# Side-chain replacements in a minibinder against a Labrys DUF3313 protein

The starting design is an 84-residue minibinder that lays two helices across the strands, loops and a neighboring helix of its target, a DUF3313 domain-containing protein from Labrys.

Target sequence: MTSGHVGRRGFLAIGAGLLLTGCATSYADNPAIPVIRRVQVSGSGNLWLQRMPPYLQRNLVRQLGSRYQPGAKGGATLSVALTDISFPVDSDGGLISIDSVDTLDGRVTLLSSSGGVIKSFPLFATTSSVDAAPEVPDPTPRRYDWLASSYAHWLLSKLV

Starting binder: QKKFNPNQQKRDNSRFILMMYKNIEEIREFKAENDPGDEDAKRKIRKSARRLLRLLKKQAKQVEDPEFFEDFDDIEEQLLELAQ

On binder helix 1, Asp12 meets target His153 and Trp154, while Phe16 and Met19 rest around target Thr126. On helix 2, Arg51, Leu55, Lys58 and Gln62 line the target strands carrying Ser86, Val101, Asp105 and Phe124. All structures and changes in binding described here are computed, not measured. Each variant is made from, and compared with, the best design so far, called the current lead.

## Gln8→Thr/Lys44→His

Binder Gln8, in a loop, hydrogen-bonds to target His153, and Lys44, on helix 2, to the backbone of target Gly93. How does this pair of replacements rate?

Result: Most likely harmful to predicted binding, so the start remains the current lead. The variant has no reliable placement on the target, which leaves the cause open.

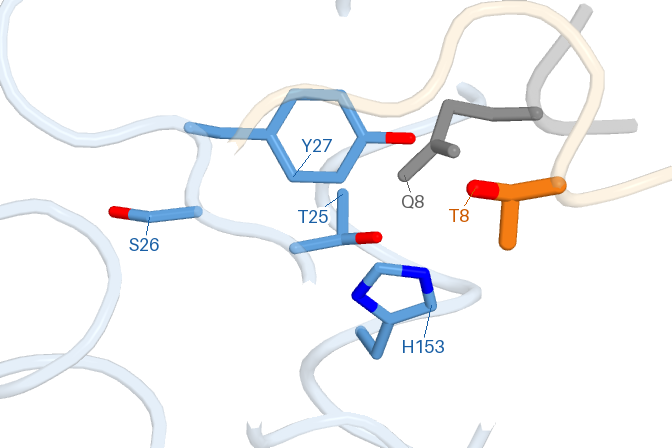
Gln8→Thr near target Tyr27 and His153, with the old side chain gray, the new one orange and target residues blue. Throughout, dashed lines are the polar contacts of just the one model drawn; the text goes by what most predictions agree on, which may be fewer bonds.

## Arg11→Ser

Binder Arg11, in the same loop, only grazes target Cys23. Does serine bring about stronger binding?

Result: Yes, stronger binding is predicted, and Ser11 is carried forward. The binder shifts, but serine makes no lasting contact, so the contacts do not explain the gain.

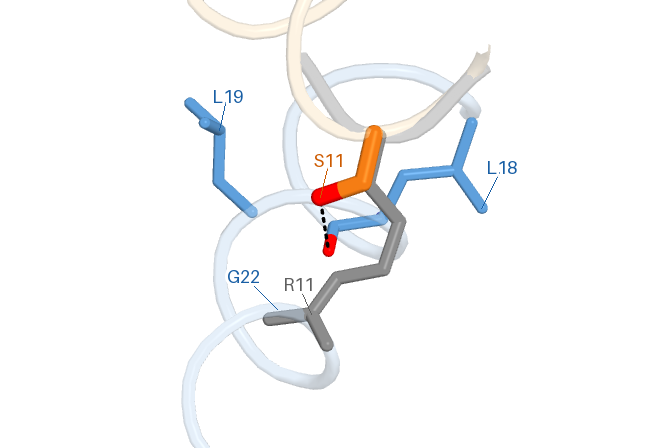
Arg11→Ser, overlaid near target Leu18, Leu19 and Gly22.

## Phe4→Trp/Arg51→Met

Binder loop residue Phe4 brushes target Tyr27, while Arg51 hydrogen-bonds to target Ser86 and the Val101 backbone. Do these replacements make the binder stickier?

Result: No, it is predicted to be far less sticky, and neither is kept. No dependable pose emerges. Methionine cannot donate arginine's hydrogen bonds, a plausible cause, although Trp4 may contribute.

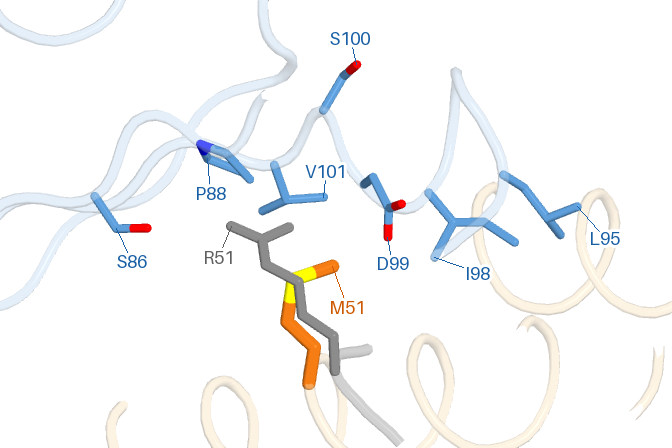
Arg51→Met beside target Ser86, Pro88 and Val101.

## Ser14→Glu/Leu55→Ile

Binder Ser14, on helix 1, has no regular partner, while Leu55 sits against target Val101, Thr103 and Phe124. Does the pair hurt or help?

Result: It helps predicted binding greatly, and this variant becomes the current lead. Ile55 touches the same residues and Glu14 stays free. As the binder moves, its Gln9 bonds to target Ser157 and its Leu18 reaches target Phe11, while its Gln8 leaves target His153. Isoleucine's branching may fit the largely nonpolar strand patch better, but neither replacement is tested alone.

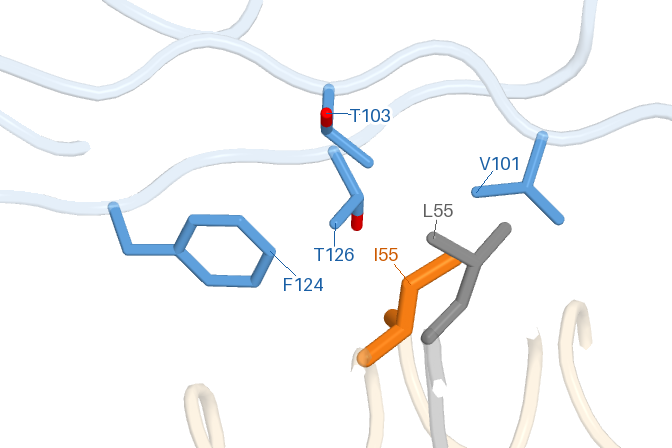
Leu55→Ile among target Val101, Thr103 and Phe124.

## Phe16→Arg/Lys22→Gln

On binder helix 1, Phe16 rests on target Thr126 and Lys22 on target Leu12. What do arginine and glutamine do to binding?

Result: They severely impair predicted binding and are dropped. Arg16 lies against target Trp154 instead, and Gln22 has no stable contact. Trading an aromatic ring for a charge may spoil the packing at target Thr126, though the loss at position 22 could also matter.

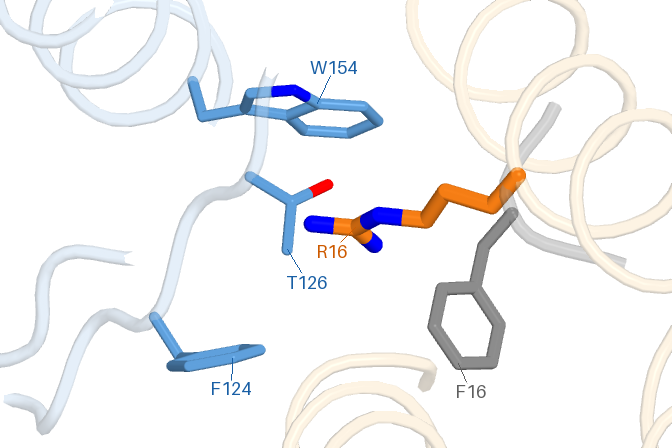
Phe16→Arg near target Phe124, Thr126 and Trp154.

## Leu18→Phe/Arg51→Ser

Binder Leu18, on helix 1, contacts target Phe11, Gly15 and Leu19. Binder Arg51, besides its hydrogen bonds, now touches target Pro88 and forms a salt bridge with target Asp99. Does this variant show enhanced affinity?

Result: No, predicted affinity is diminished, and the current lead stands. Phe18 finds no consistent partner, and Ser51 only skims target Ile98. Serine is probably too short to reach arginine's partners, but both positions lose contacts.

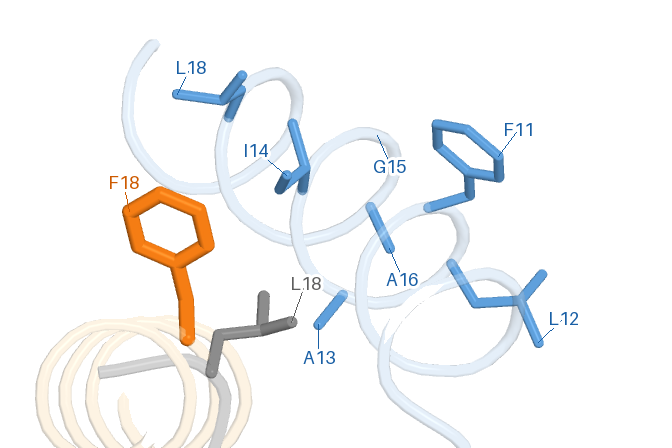
Leu18→Phe near target Phe11, Leu12 and Gly15.

## Gln8→Tyr/Gln9→Pro

In the binder loop, Gln8 now lightly touches target Thr25, Tyr27 and Val160, and Gln9 hydrogen-bonds to target Ser157. How do these replacements rate?

Result: Most likely beneficial to predicted binding, and both are carried forward. Tyr8 and Pro9 settle against target Leu19. In the shifted pose, the backbone of binder Lys10 bonds to target Thr25, and binder Arg15 to target Ser150 and the Thr126 backbone. Both rings suit a leucine neighbor, and proline may stiffen the loop, but their contributions cannot be separated.

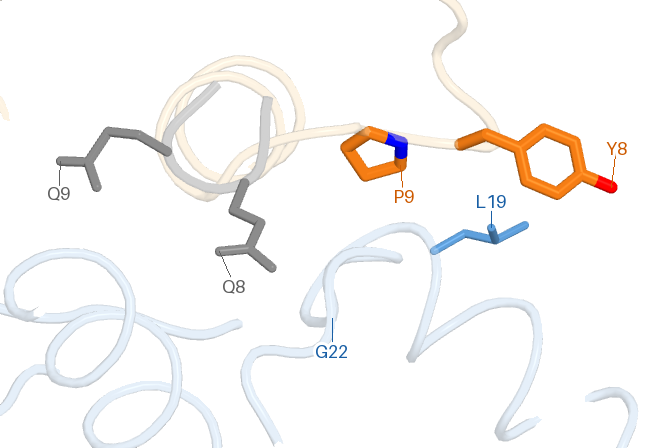
Gln8→Tyr/Gln9→Pro, overlaid near target Leu19 and Gly22.

## Phe16→Asp/Ile27→Lys

On binder helix 1, Phe16 still covers target Thr126, while Ile27 just reaches target Ile96. Do two charged side chains bring about stronger binding?

Result: No, predicted binding weakens sharply, and the pair is discarded. Asp16 hardly meets target Thr126, Lys27 leans on target Ile98, and binder Lys10 and Arg15 lose their recently gained bonds. Both variants with a charge at position 16 fare badly, suggesting a nonpolar preference, although each carries a second replacement.

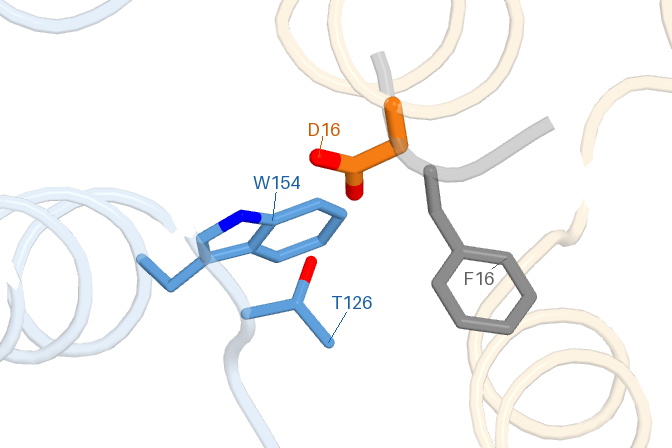
Phe16→Asp near target Thr126 and Trp154.

## Asp12→Ser

Binder Asp12 hydrogen-bonds to target His153 and lies against both that ring and target Trp154. Does serine make the binder stickier?

Result: No, it is modelled as less sticky, so Asp12 stays. Ser12 keeps the hydrogen bond and the tryptophan contact but no longer packs against the histidine, and binder Arg15 lets go of target Thr126. The larger, charged aspartate probably complements histidine better.

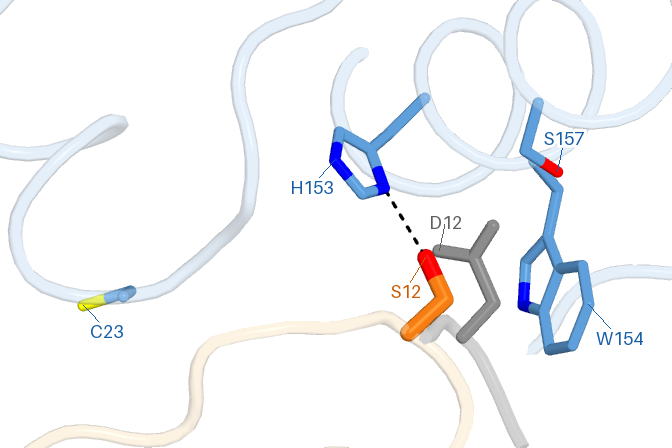
Asp12→Ser beside target His153, Trp154 and Ser157.

## Arg15→Glu

Binder Arg15, on helix 1, touches target Gly22 and hydrogen-bonds to target Ser150 and the Thr21 and Thr126 backbones. Does reversing its charge hurt or help?

Result: It hurts predicted binding, and Arg15 is retained. Glu15 makes only glancing contact with target Thr21. Glutamate is shorter and cannot donate hydrogen bonds to backbone carbonyls, which likely explains the decline.

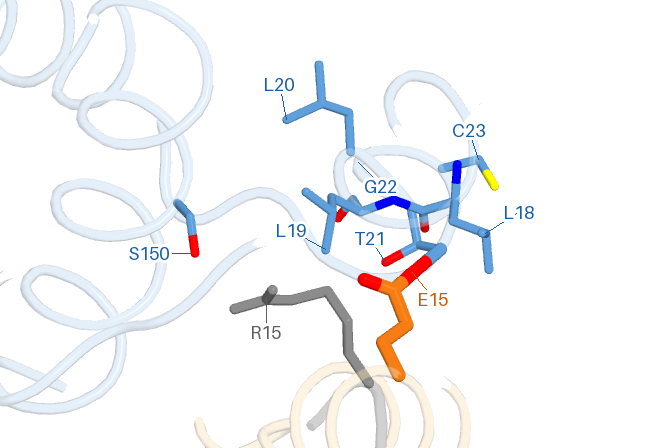
Arg15→Glu near target Thr21, Gly22 and Ser150.

## Lys10→Thr/Met19→Phe

Binder Lys10 bonds through its backbone to target Thr25, and Met19 nestles among target Val101, Thr127 and Ser128. What does this pair do to binding?

Result: It greatly impairs predicted binding and is set aside. The bound arrangement is uncertain. A rigid ring may not fit where flexible methionine does, or branched threonine may disturb the loop.

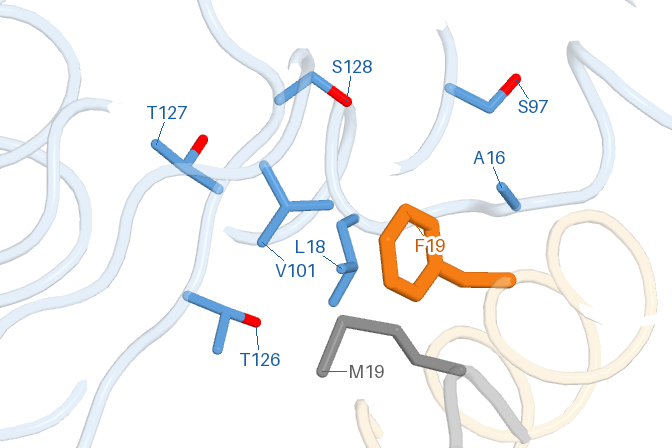
Met19→Phe among target Val101, Thr126, Thr127 and Ser128.

## Lys58→Ile

Binder Lys58, on helix 2, forms a salt bridge with target Asp105 and lies along target Phe124. Does the isoleucine variant show enhanced affinity?

Result: No, predicted affinity is much diminished, and Lys58 stays. Ile58 still contacts target Phe124, but the salt bridge disappears, as does the bond from binder Arg15 to target Thr126. Nonpolar packing alone seems a poor substitute for the charge pair.

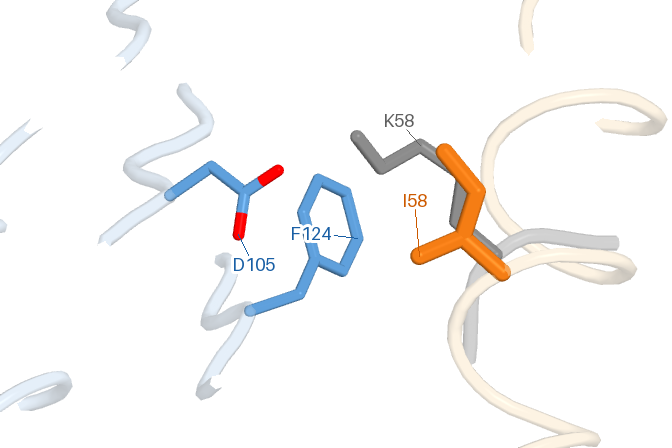
Lys58→Ile beside target Asp105 and Phe124.

## Gln62→Phe

Binder Gln62, on helix 2, contacts target Leu123 and Phe124 and hydrogen-bonds to the latter's backbone. How does phenylalanine rate here?

Result: Most likely very harmful to predicted binding, so Gln62 remains. No trustworthy pose is found. Phenylalanine cannot replace the amide's hydrogen bond, and its bulk may crowd the strand.

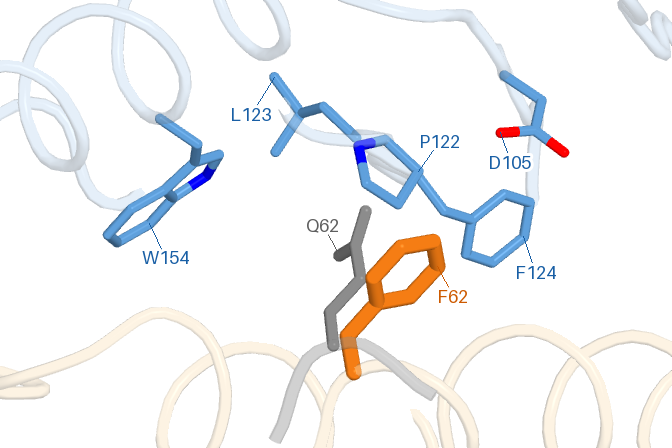
Gln62→Phe beside target Pro122, Leu123 and Phe124.

## Gln59→Asn

Binder Gln59, on helix 2, rests against target Trp154. Does a shorter amide bring about stronger binding?

Result: No, predicted binding roughly matches that of the current lead, which is kept. Asn59 holds on to target Trp154 and adds target Phe124. The site appears to tolerate either amide, and added contacts need not bring a gain.

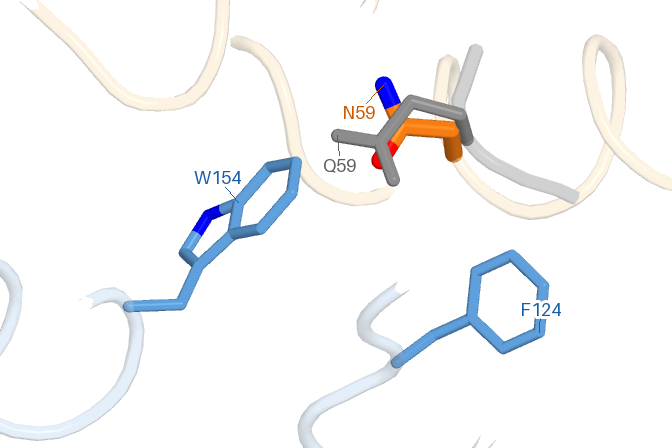
Gln59→Asn near target Phe124 and Trp154.

## Lys10→Ile/Arg15→Glu

The backbone of binder Lys10 bonds to target Thr25, while binder Arg15 links target Thr21, Thr126 and Ser150. Does replacing both make the binder stickier?

Result: No, it is expected to be less sticky, and neither is adopted. Ile10 meets target Thr126 and Thr127, and its backbone bonds to target Ser150 and Trp154. However, Glu15 scarcely reaches the target, and binder Asp12 and Phe16 lose contacts. The new loop interactions apparently fail to offset what helix 1 gives up.

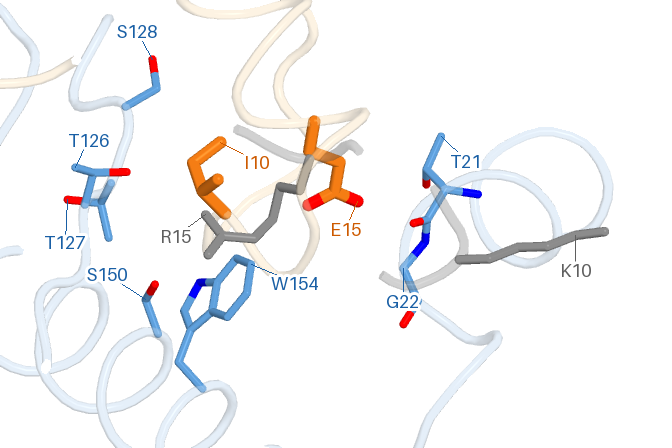
Lys10→Ile/Arg15→Glu near target Thr21, Thr126, Ser150 and Trp154.

## Tyr8→Trp/Ile55→Glu

Binder Tyr8 leans on target Leu19, and Ile55 on target Val101, Thr103 and Phe124. Do these replacements hurt or help?

Result: They hurt predicted binding badly and are rejected. The variant cannot be placed with confidence. Burying a carboxylate in a patch that accepts leucine and isoleucine is probably costly, though the larger Trp8 may share responsibility.

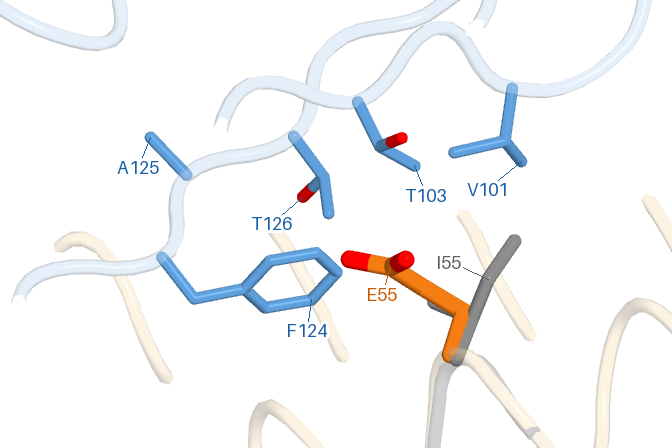
Ile55→Glu, overlaid near target Val101, Thr103 and Phe124.

## Pro9→Ala/Asn13→His

Binder Pro9 contacts target Leu19, and Asn13, on helix 1, grazes target Trp154. What do alanine and histidine do to binding?

Result: They impair predicted binding, leaving the current lead unchanged. His13 packs against target Trp154, but Ala9 has no lasting contact, and binder Arg15 loses its bonds to target Thr126 and Ser150. Proline may help position this region, or histidine may disturb it.

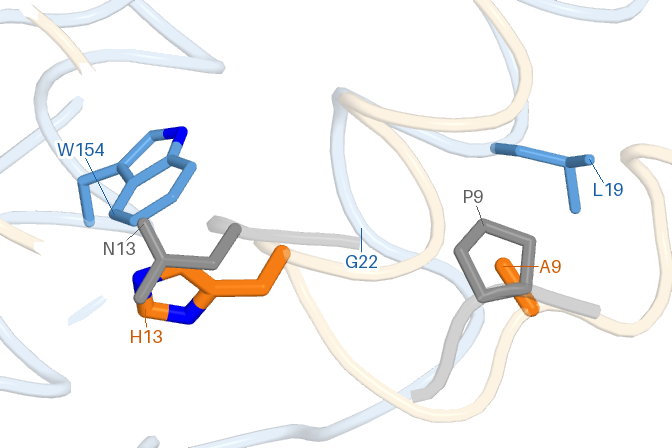
Pro9→Ala/Asn13→His near target Leu19, Gly22 and Trp154.

## Lys58→Trp

Binder Lys58 pairs with target Asp105 while resting on target Phe124. Does a variant with a large aromatic here show enhanced affinity?

Result: No, predicted affinity is greatly diminished, and lysine is kept. No clear pose results. Like isoleucine, tryptophan lacks a positive charge, again suggesting that the salt bridge matters.

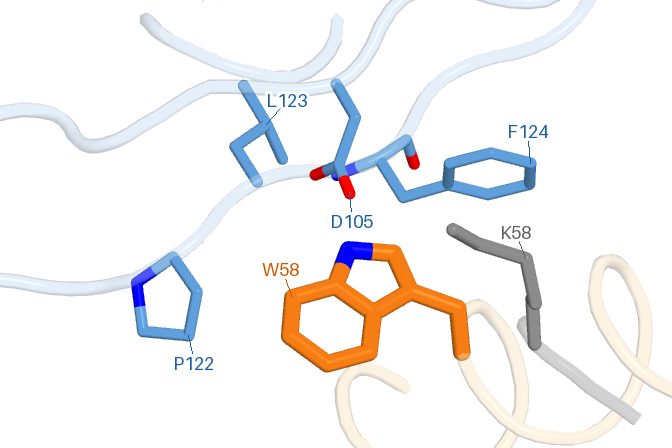
Lys58→Trp near target Asp105, Pro122 and Phe124.

## The overall best design

The best design carries Gln8→Tyr/Gln9→Pro/Arg11→Ser/Ser14→Glu/Leu55→Ile. It is predicted to bind far better than the start, with a confidently modelled interface.

Final binder: QKKFNPNYPKSDNERFILMMYKNIEEIREFKAENDPGDEDAKRKIRKSARRLLRILKKQAKQVEDPEFFEDFDDIEEQLLELAQ

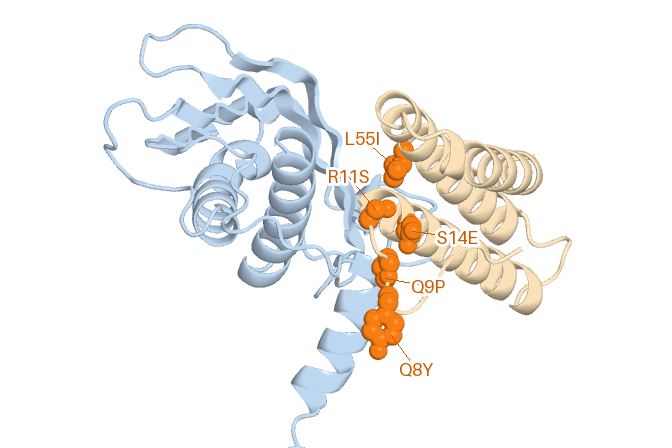
The whole final complex, with the target pale blue, the binder pale orange and side chains that differ from the start as orange spheres.

## What this target wants from a binder

On binder helix 2, the predictions favor a nonpolar side chain flanked by long polar ones. Ile55 covers target Val101, Thr103 and Phe124. Around it, Arg51 bonds to target Ser86 and Val101, Lys58 pairs with target Asp105, and Gln62 bonds to the backbone of target Phe124. Single replacements give the clearest support for Lys58 and Gln62, while position 59 accepts either amide.

On helix 1, they favor Asp12 beside target His153 and a long hydrogen-bond donor, Arg15, reaching target Thr21, Thr126 and Ser150. Paired replacements suggest, less firmly, nonpolar Phe16 and flexible Met19 against the target strands. In the preceding binder loop, they favor Tyr8 with Pro9 against target Leu19, and serine over arginine at position 11.

The predictions argue against removing the charge at binder position 58, reversing it at 15, or putting a ring in place of the amide at 62. More tentatively, they disfavor charges at 16 or 55, a rigid ring at 19, and the loss of arginine at 51.